The target is a helix-turn-helix family protein from Streptococcus, and the sequence used may represent only one of its domains. The site is largely helical: one stretch runs from Lys5 to Gln20, with Gln25, Met43, Lys44 and the loop residue Leu45 nearby.

Target sequence: MDEKKRMQIIAENITHFRKQRGITQKELAKEVGITASTMTDYMKLRSAPSFGVIQKLADYFGVKKSDIDTTFKEESINSLSDAPDLLTQQITNTARKLSPENKKIVLRTSEDLLKEQKNEEETKKKRR

The binder is a nanobody of 123 residues, numbered sequentially rather than by an antibody convention.

Starting sequence: QVQLQESGGGLVQAGGSLRLSCAASERTFRLRPMGWFRQAPGREREFLAQIMQVTRGAYYAESVKDRTTISRDNAKNTVYLEMNNLNADDTGIYFCAASEDIDPDERSGFQYWGQGTQVTVSS

Modelled complex:
């Protein structure tokens, strides 16, 4: 999903919940602590709300963050990524972009951390 | 160039239902929220419903929400309006519209309009 389409989904969902509540964009902006200008940027697809603003919107509307930013739903539990948690996935994706030299550093650091951790608990961490 | 074409109007009996279609050019349909309006003789154009492009979230005017459904078929570039339990006050010209804004104002936020299709409700 490209970033522009994600921004459009978010803007459409914010508008949907706002209209169901019967409030203006200005009133909503005040409730979640952003400027009217920032709300306009979201509606014009010039920027996406931060995770903090999405959380405030979800709290205000009484919905989940995934009801506003549906990428949370598409990255969730019914995919083959069930086995790896989200943080492990992020580490893997970042490591792919590293130079061979930096990959060696990450590997050695990970091995050192695993050794330290094995003295306490081990089985859950094999899900790498 | 933006082109919208309504169809499905005509004579309907009171208590009956209508289903209108709006065919849109691919460029118009793909980028925009779409809506339906109507205009009775001697009255101002009235917002009925709108539907979002990606999420397909629908919003309805309070006066018609309990008997009206808007839907869209993105593969056919078509938006539909269904309305049940028609009465004489539903007589008028029905317009399809599109907006460049995600969150258009109901009165002035739609820039692209079809020619309209006449719906007449007989008693």
């Amino acid at each position: 999903m490209d970033e522009k389409k994600r921004m459009q989904i978010i803007a459409e969902n914010i508008t949907h919940f706002r209209k169901q509540r019967g409030i203006t964009q200005k009133e909503l902006a005040k409730e979640v602590g952003i400027t009217a200008s920032t709300m306009t940027d979201y509606m014009k697809l010039r920027s996406a709300p931060s995770f903090g603003v999405i959380q405030k919107l979800a709290d205000y509307f009484g919905v989940k963050k995934s009801d506003i930013d549906t990428t949370f739903k598409e990255e969730s539990i019914n995919s083959l990524s069930d086995a790896p948690d989200l943080l492990t996935q992020q580490i893997t994706n970042t490591a792919r972009k590293l130079s061979p030299e930096n990959k060696k550093i990450v590997l050695r650091t990970s091995e050192d951390l695993l050794k330290e951790q094995k003295n306490e608990e081990e089985t859950k961490k094999k899900r790498r | 160039q933006v082109q919208l074409q309504e169809s499905g109007g005509g004579l309907v009996q009171a208590g009956g239902s209508l289903r209108l279609s709006c065919a849109a050019s691919e460029r118009t349909f793909r980028l925009r929220p779409m809506g339906w309006f109507r205009q009775a003789p001697g009255r101002e154009r009235e917002f009925l419903a709108q539907i979002m492009q990606v999420t397909r979230g629908a919003y309805y005017a309070e006066s018609v929400k309990d008997r009206t459904t808007i839907s869209r078929d993105n593969a056919k570039n078509t938006v539909y309006l269904e309305m049940n339990n028609l009465n004489a006050d539903d007589t008028g010209i029905y317009f399809c519209a599109a907006s460049e804004d995600i969150d258009p104002d109901e009165r002035s936020g739609f820039q692209y309009w079809g020619q309209g299709t006449q719906v007449t409700v007989s008693s």

All structures here are computed, and every effect on binding is a prediction drawn from them, not a measurement.

At the outset, binder residues 52 to 55 in CDR2 gather around target Glu12, while Tyr59 rests on target Lys19. In CDR3, Asp101 and Asp103 form salt bridges with target Lys44 and Arg18, respectively, and Ile102 lies against the helix. Each step introduces one mutation into the incumbent, the best design so far.

## Step 1: P104L

With P104L, the binder's predicted hold on the target loosens. Pro104 in CDR3 only grazes target Lys19, whereas leucine makes a backbone hydrogen bond to it, and binder Asp103 gains contacts with target Thr15 and Gln25. These additions do not explain the loss; proline may help to maintain the loop's shape.

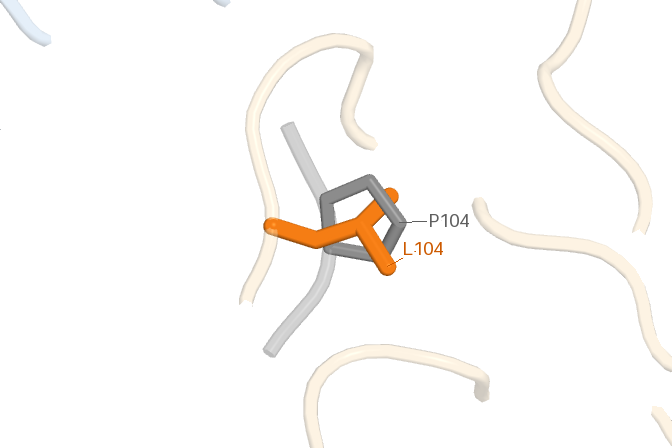
P104L, with no target residue near enough to draw; close-ups show the old side chain in gray, the new in orange and target residues in blue. These views use one predicted model apiece and draw its polar contacts as dashes; some don't hold up in repeat predictions, and the text doesn't count them.

## Step 2: T55V

T55V, compared with the incumbent, is predicted to reduce affinity. Thr55 in CDR2 hydrogen-bonds to target Glu12 through both backbone and side chain. Valine, similar in shape but lacking the hydroxyl, keeps only the backbone bond and, in a shifted pose, trades contact with target Ile9 for Asn13. The missing hydroxyl is the likely cost.

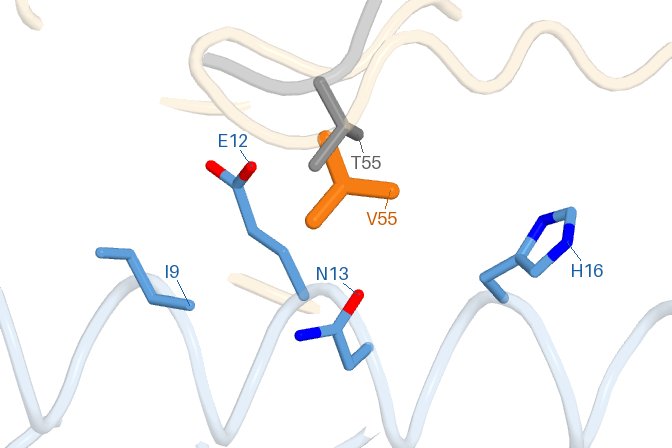
T55V beside target Ile9, Glu12, Asn13 and His16, with the old binder overlaid on the new pose.

## Step 3: P104W

Consider P104W. Relative to the incumbent, computed affinity is lowered. The large indole merely brushes target Arg18, replacing proline's marginal contact with Lys19, although binder Val54 now reaches target Lys5. As with leucine, giving up proline's backbone constraint may be responsible.

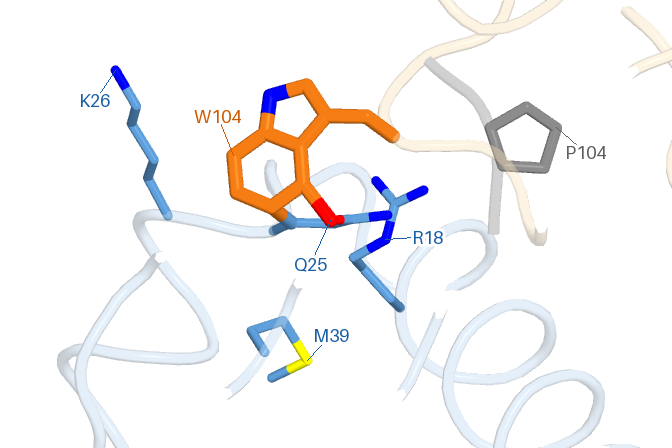
P104W near target Arg18, Gln25, Lys26 and Met39, with the old binder superimposed on the new pose.

## Step 4: T55K

T55K is expected to impair binding. Lysine might seem a natural partner for target Glu12, but no salt bridge appears, and only the backbone hydrogen bond survives from threonine's contacts. New contacts from binder Ile102 to target Met43 and Leu45 apparently cannot compensate.

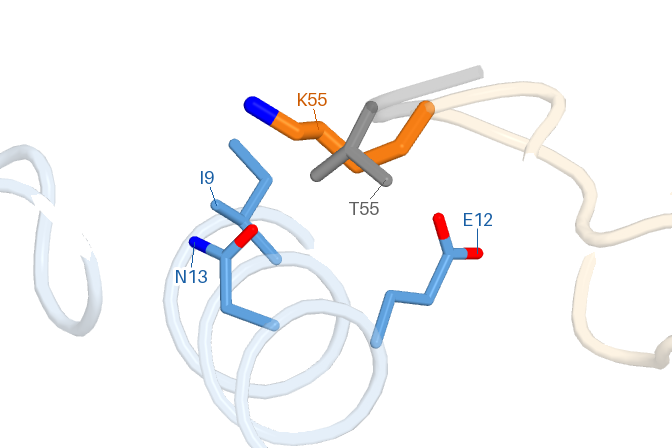
T55K with target Ile9, Glu12 and Asn13.

## Step 5: M52D

The M52D variant shows a large loss of predicted affinity. Met52 in CDR2 lies against target Glu12 and Thr15; with aspartate, the complex cannot be modelled with confidence. A plausible cause is repulsion between the new carboxylate and that of Glu12.

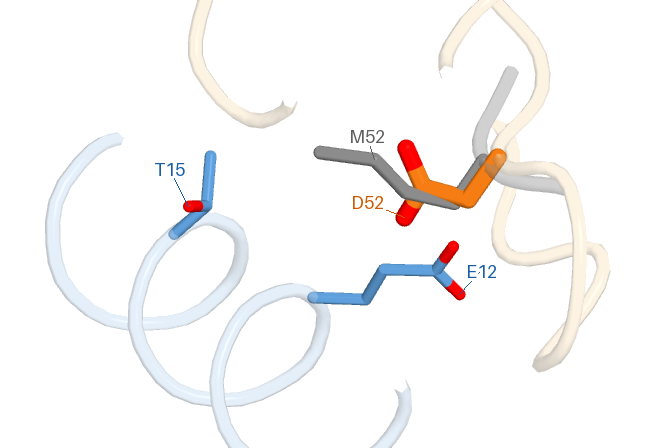
M52D with target Glu12 and Thr15.

## Step 6: V54I

With V54I, the modelled hold on the target tightens. Val54 in CDR2 contacts target Gln8, Ile9 and Glu12, with a backbone hydrogen bond to the last. Isoleucine preserves all of this and also reaches Lys5, so its extra carbon probably covers more of the helix while retaining valine's branched shape. This variant becomes the incumbent.

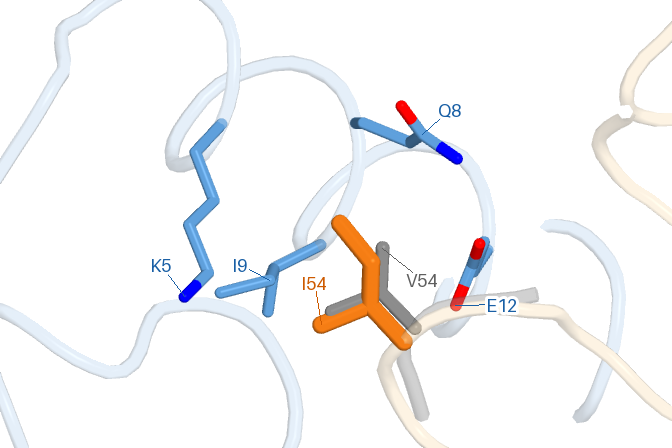
V54I against target Lys5, Gln8, Ile9 and Glu12.

## Step 7: R32K

R32K, compared with the new incumbent, is predicted to enhance affinity. Arg32 in CDR1 makes only glancing contact with target Gln8 and Leu45, whereas lysine settles against Gln8. The positive charge is retained, which suggests that the slimmer side chain simply fits better. The incumbent now carries both V54I and R32K.

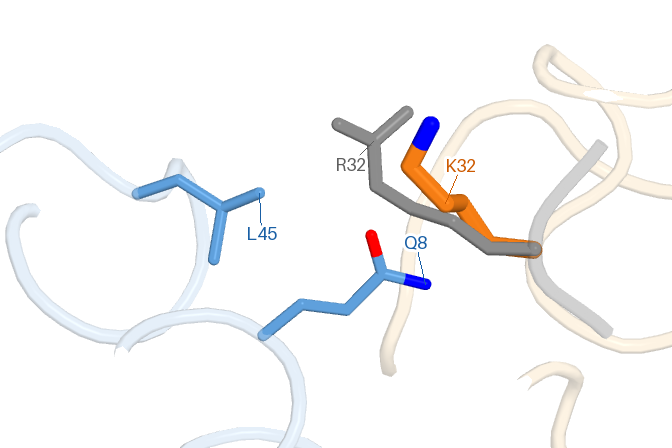
R32K near target Gln8 and Leu45.

## Step 8: Y59I

Consider Y59I. Predicted affinity is neither clearly raised nor lowered. Isoleucine keeps this CDR2 position's contact with target Lys19 and adds His16, while binder Gln50 and the Pro104 backbone gain hydrogen bonds to Lys19. The aromatic ring appears dispensable, but without a net gain the incumbent keeps tyrosine.

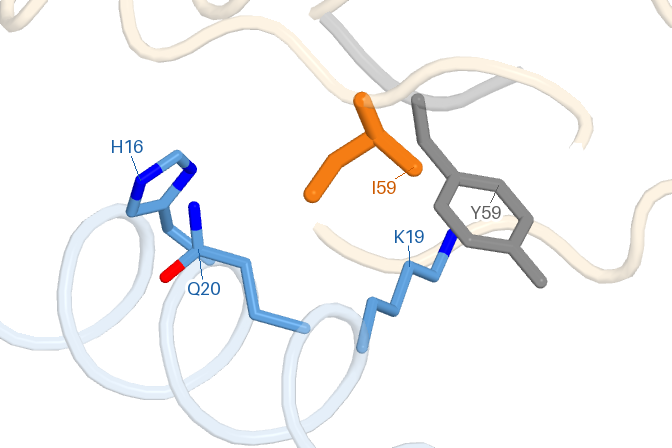
Y59I with target His16, Lys19 and Gln20.

## Step 9: G57Y

G57Y probably makes little difference to predicted binding. Gly57 in CDR2 scarcely reaches target His16, whereas tyrosine lies against both His16 and Asn13. The pose shifts: binder Lys32 meets target Leu45 and binder Tyr59 hydrogen-bonds to His16, but binder Thr55 leaves target Ile9. Gains and losses may cancel, and the mutation is not retained.

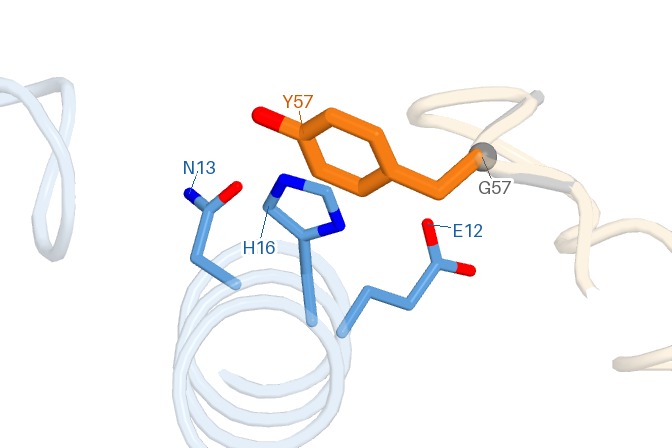
G57Y near target Glu12, Asn13 and His16, with the old binder overlaid on the new pose.

## Step 10: M52A

The M52A variant is roughly level with the incumbent in predicted affinity, and is not adopted. Alanine still touches target Glu12 but gives up Thr15. Methionine's length thus seems to contribute little, supporting the inference that aspartate's penalty comes from its charge rather than its smaller size.

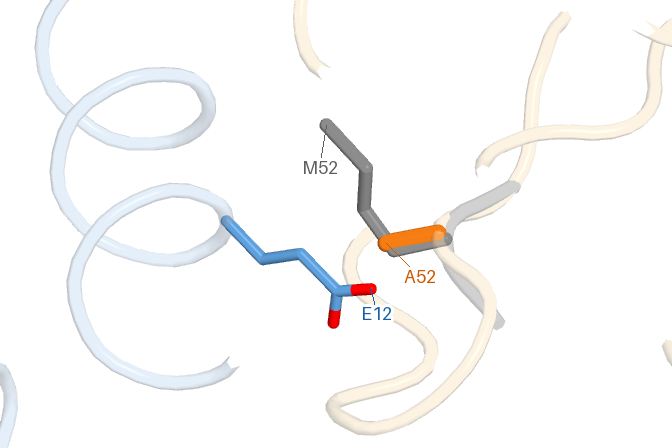
M52A beside target Glu12, with the old binder superimposed on the new pose.

## Step 11: D103R

With D103R, the predicted hold on the target loosens sharply. Asp103 in CDR3 forms a salt bridge with target Arg18, hydrogen-bonds to Gln25 and rests on Thr15. With arginine, no reliable binding arrangement emerges, presumably because a bulky positive group replaces the acidic partner of Arg18.

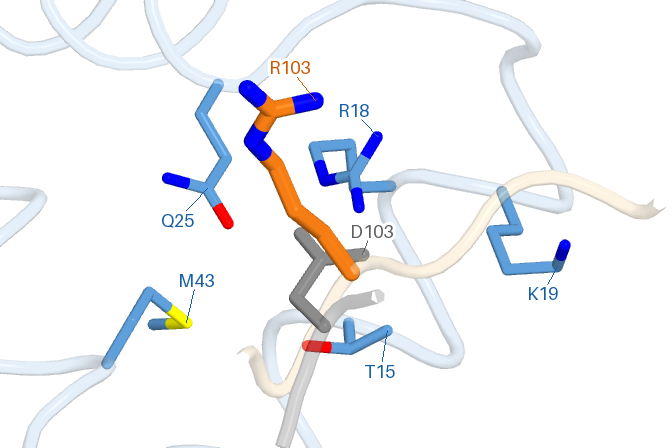
D103R among target Thr15, Arg18, Lys19, Gln25 and Met43.

## Step 12: I102V

I102V, compared with the incumbent, is predicted to leave affinity about the same. In the incumbent, Ile102 of CDR3 nestles among target Gln8, Ala11, Glu12 and Leu45. Valine loses only Gln8, so a slightly smaller branched side chain seems sufficient. Isoleucine nevertheless stays.

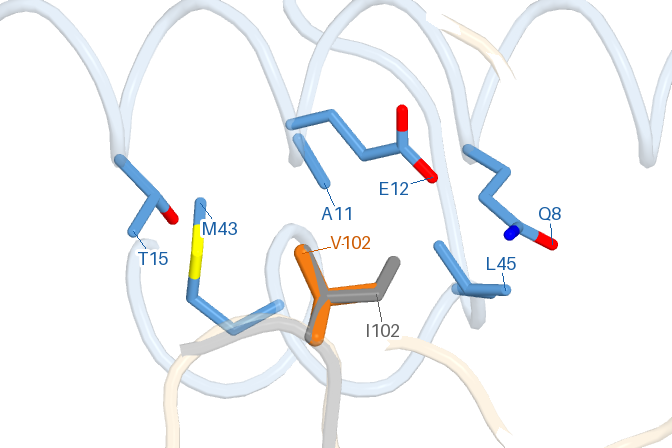
I102V among target Gln8, Ala11, Glu12 and Leu45, with the old binder overlaid on the new pose.

## Step 13: Y59L

Consider Y59L. Computed affinity remains close to that of the incumbent, which stands. Like isoleucine, leucine adds target His16 to tyrosine's contact with Lys19, and the binder's Pro104 backbone again bonds to Lys19. Several sizeable side chains appear able to cover this patch equally well.

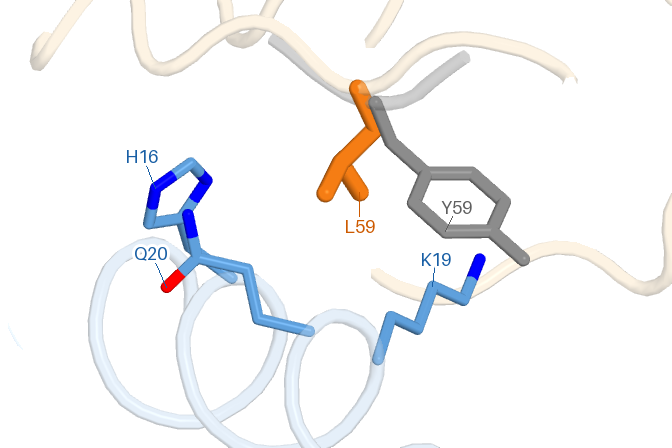
Y59L with target His16, Lys19 and Gln20.

## Step 14: I102F

I102F is expected to impair binding severely. Phenylalanine touches every target residue that isoleucine does and adds Met43, so lost contacts cannot account for the result. Since valine is tolerated, the rigid ring may be too bulky for the space beside target Ala11 and Leu45.

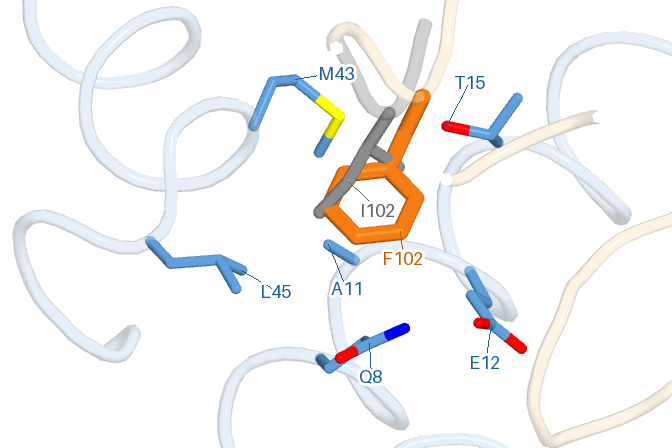
I102F among target Gln8, Ala11, Glu12, Met43 and Leu45.

## Step 15: I54R

The I54R variant loses predicted affinity. Arginine gains a hydrogen bond to target Gln8 and keeps the backbone bond to Glu12, but no longer lies against Glu12 and brings a positive charge close to Lys5. Repulsion and poorer packing probably outweigh the new bond.

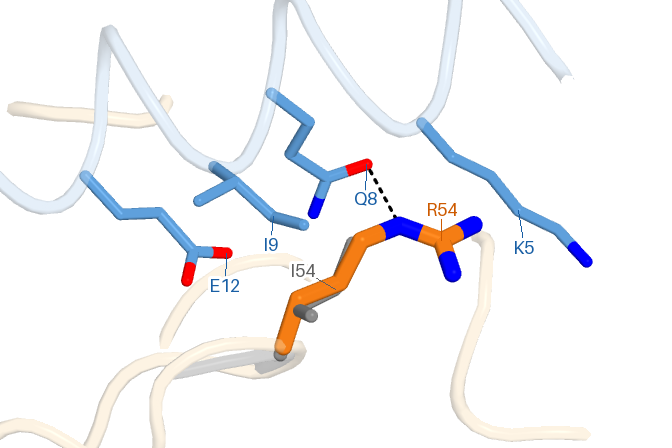
I54R against target Lys5, Gln8, Ile9 and Glu12.

## Step 16: T55V

With T55V, now made alongside V54I and R32K, the modelled hold on the target loosens greatly. This time valine preserves threonine's packing against target Ile9 and Glu12, as well as the backbone bond. Only the side-chain hydrogen bond to Glu12 disappears, the clearest indication that the hydroxyl itself matters.

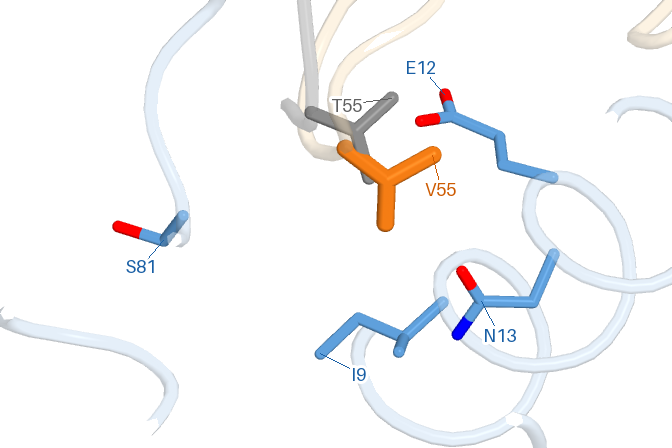
T55V near target Ile9, Glu12, Asn13 and Ser81, with the old binder superimposed on the new pose.

## Step 17: T55H

T55H, compared with the incumbent, is predicted to reduce affinity greatly. The pose shifts, and histidine hydrogen-bonds to target Asn13, losing the Ile9 contact and the side-chain bond to Glu12. Binder Asp103 gains contacts with target Gln25 and Met43, yet bonds made elsewhere seem no substitute for threonine's.

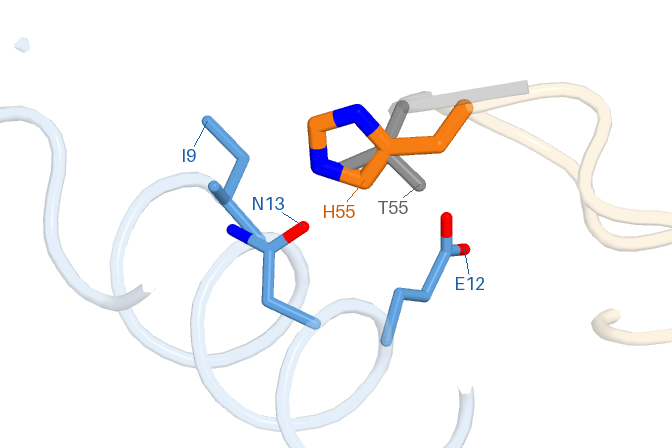
T55H with target Ile9, Glu12 and Asn13.

## Step 18: D103I

Consider D103I. Relative to the incumbent, predicted affinity falls steeply. Isoleucine rests on target Glu12 and Thr15 but forms neither aspartate's salt bridge with Arg18 nor its hydrogen bond to Gln25. Because a neutral replacement is also costly, losing these interactions appears damaging even without arginine's repulsion.

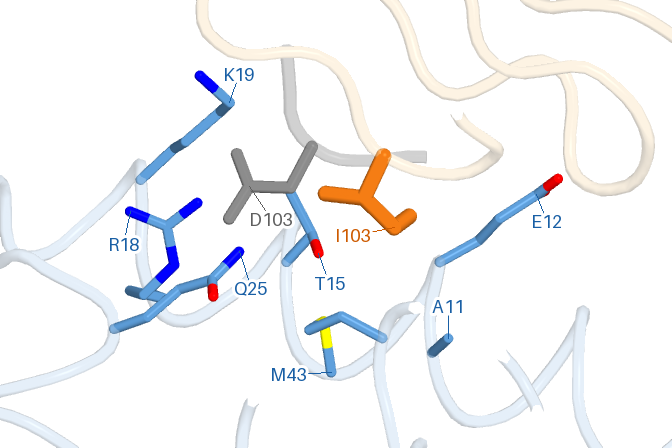
D103I among target Glu12, Thr15, Arg18 and Gln25.

## The resulting design

The best design overall carries V54I and R32K. Its interface is modelled with confidence, and its predicted binding is far better than that of the starting nanobody.

Final sequence: QVQLQESGGGLVQAGGSLRLSCAASERTFRLKPMGWFRQAPGREREFLAQIMQITRGAYYAESVKDRTTISRDNAKNTVYLEMNNLNADDTGIYFCAASEDIDPDERSGFQYWGQGTQVTVSS

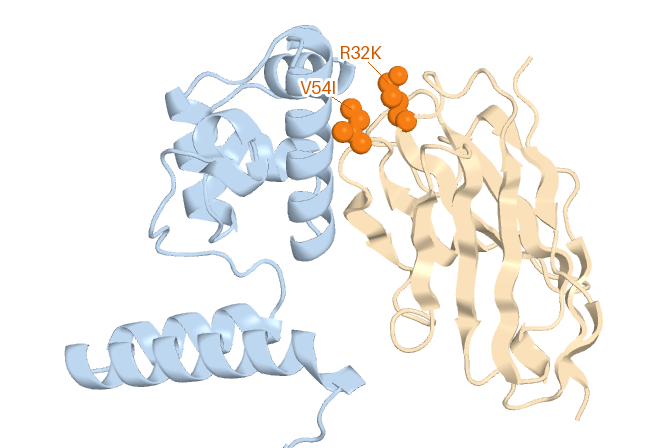
The whole final complex, with the target in pale blue, the binder in pale orange and the side chains changed by V54I and R32K as orange spheres.

Against this target, the predictions favor two polar anchors on the binder: the Thr55 hydroxyl bonded to target Glu12, and the Asp103 carboxylate paired with target Arg18 and Gln25. Every replacement tried at either position lowers computed affinity. Binder Gln53 and Asp101 also make polar contacts, including those to target Gln8 and Lys44, respectively, but their importance is untested.

Around these anchors, the models prefer closely fitted side chains: isoleucine at binder position 54 along the target helix, isoleucine or valine at 102, and lysine rather than arginine at 32. There is latitude at 52 (methionine or alanine), 57 (glycine or tyrosine) and 59 (tyrosine, isoleucine or leucine). The predictions argue against an acid at 52 beside target Glu12, a positive charge at 54 beside target Lys5, an aromatic ring at 102, and large hydrophobic replacements for Pro104. Additional contacts appear worthwhile only when they preserve the anchors and suit the local space and charge.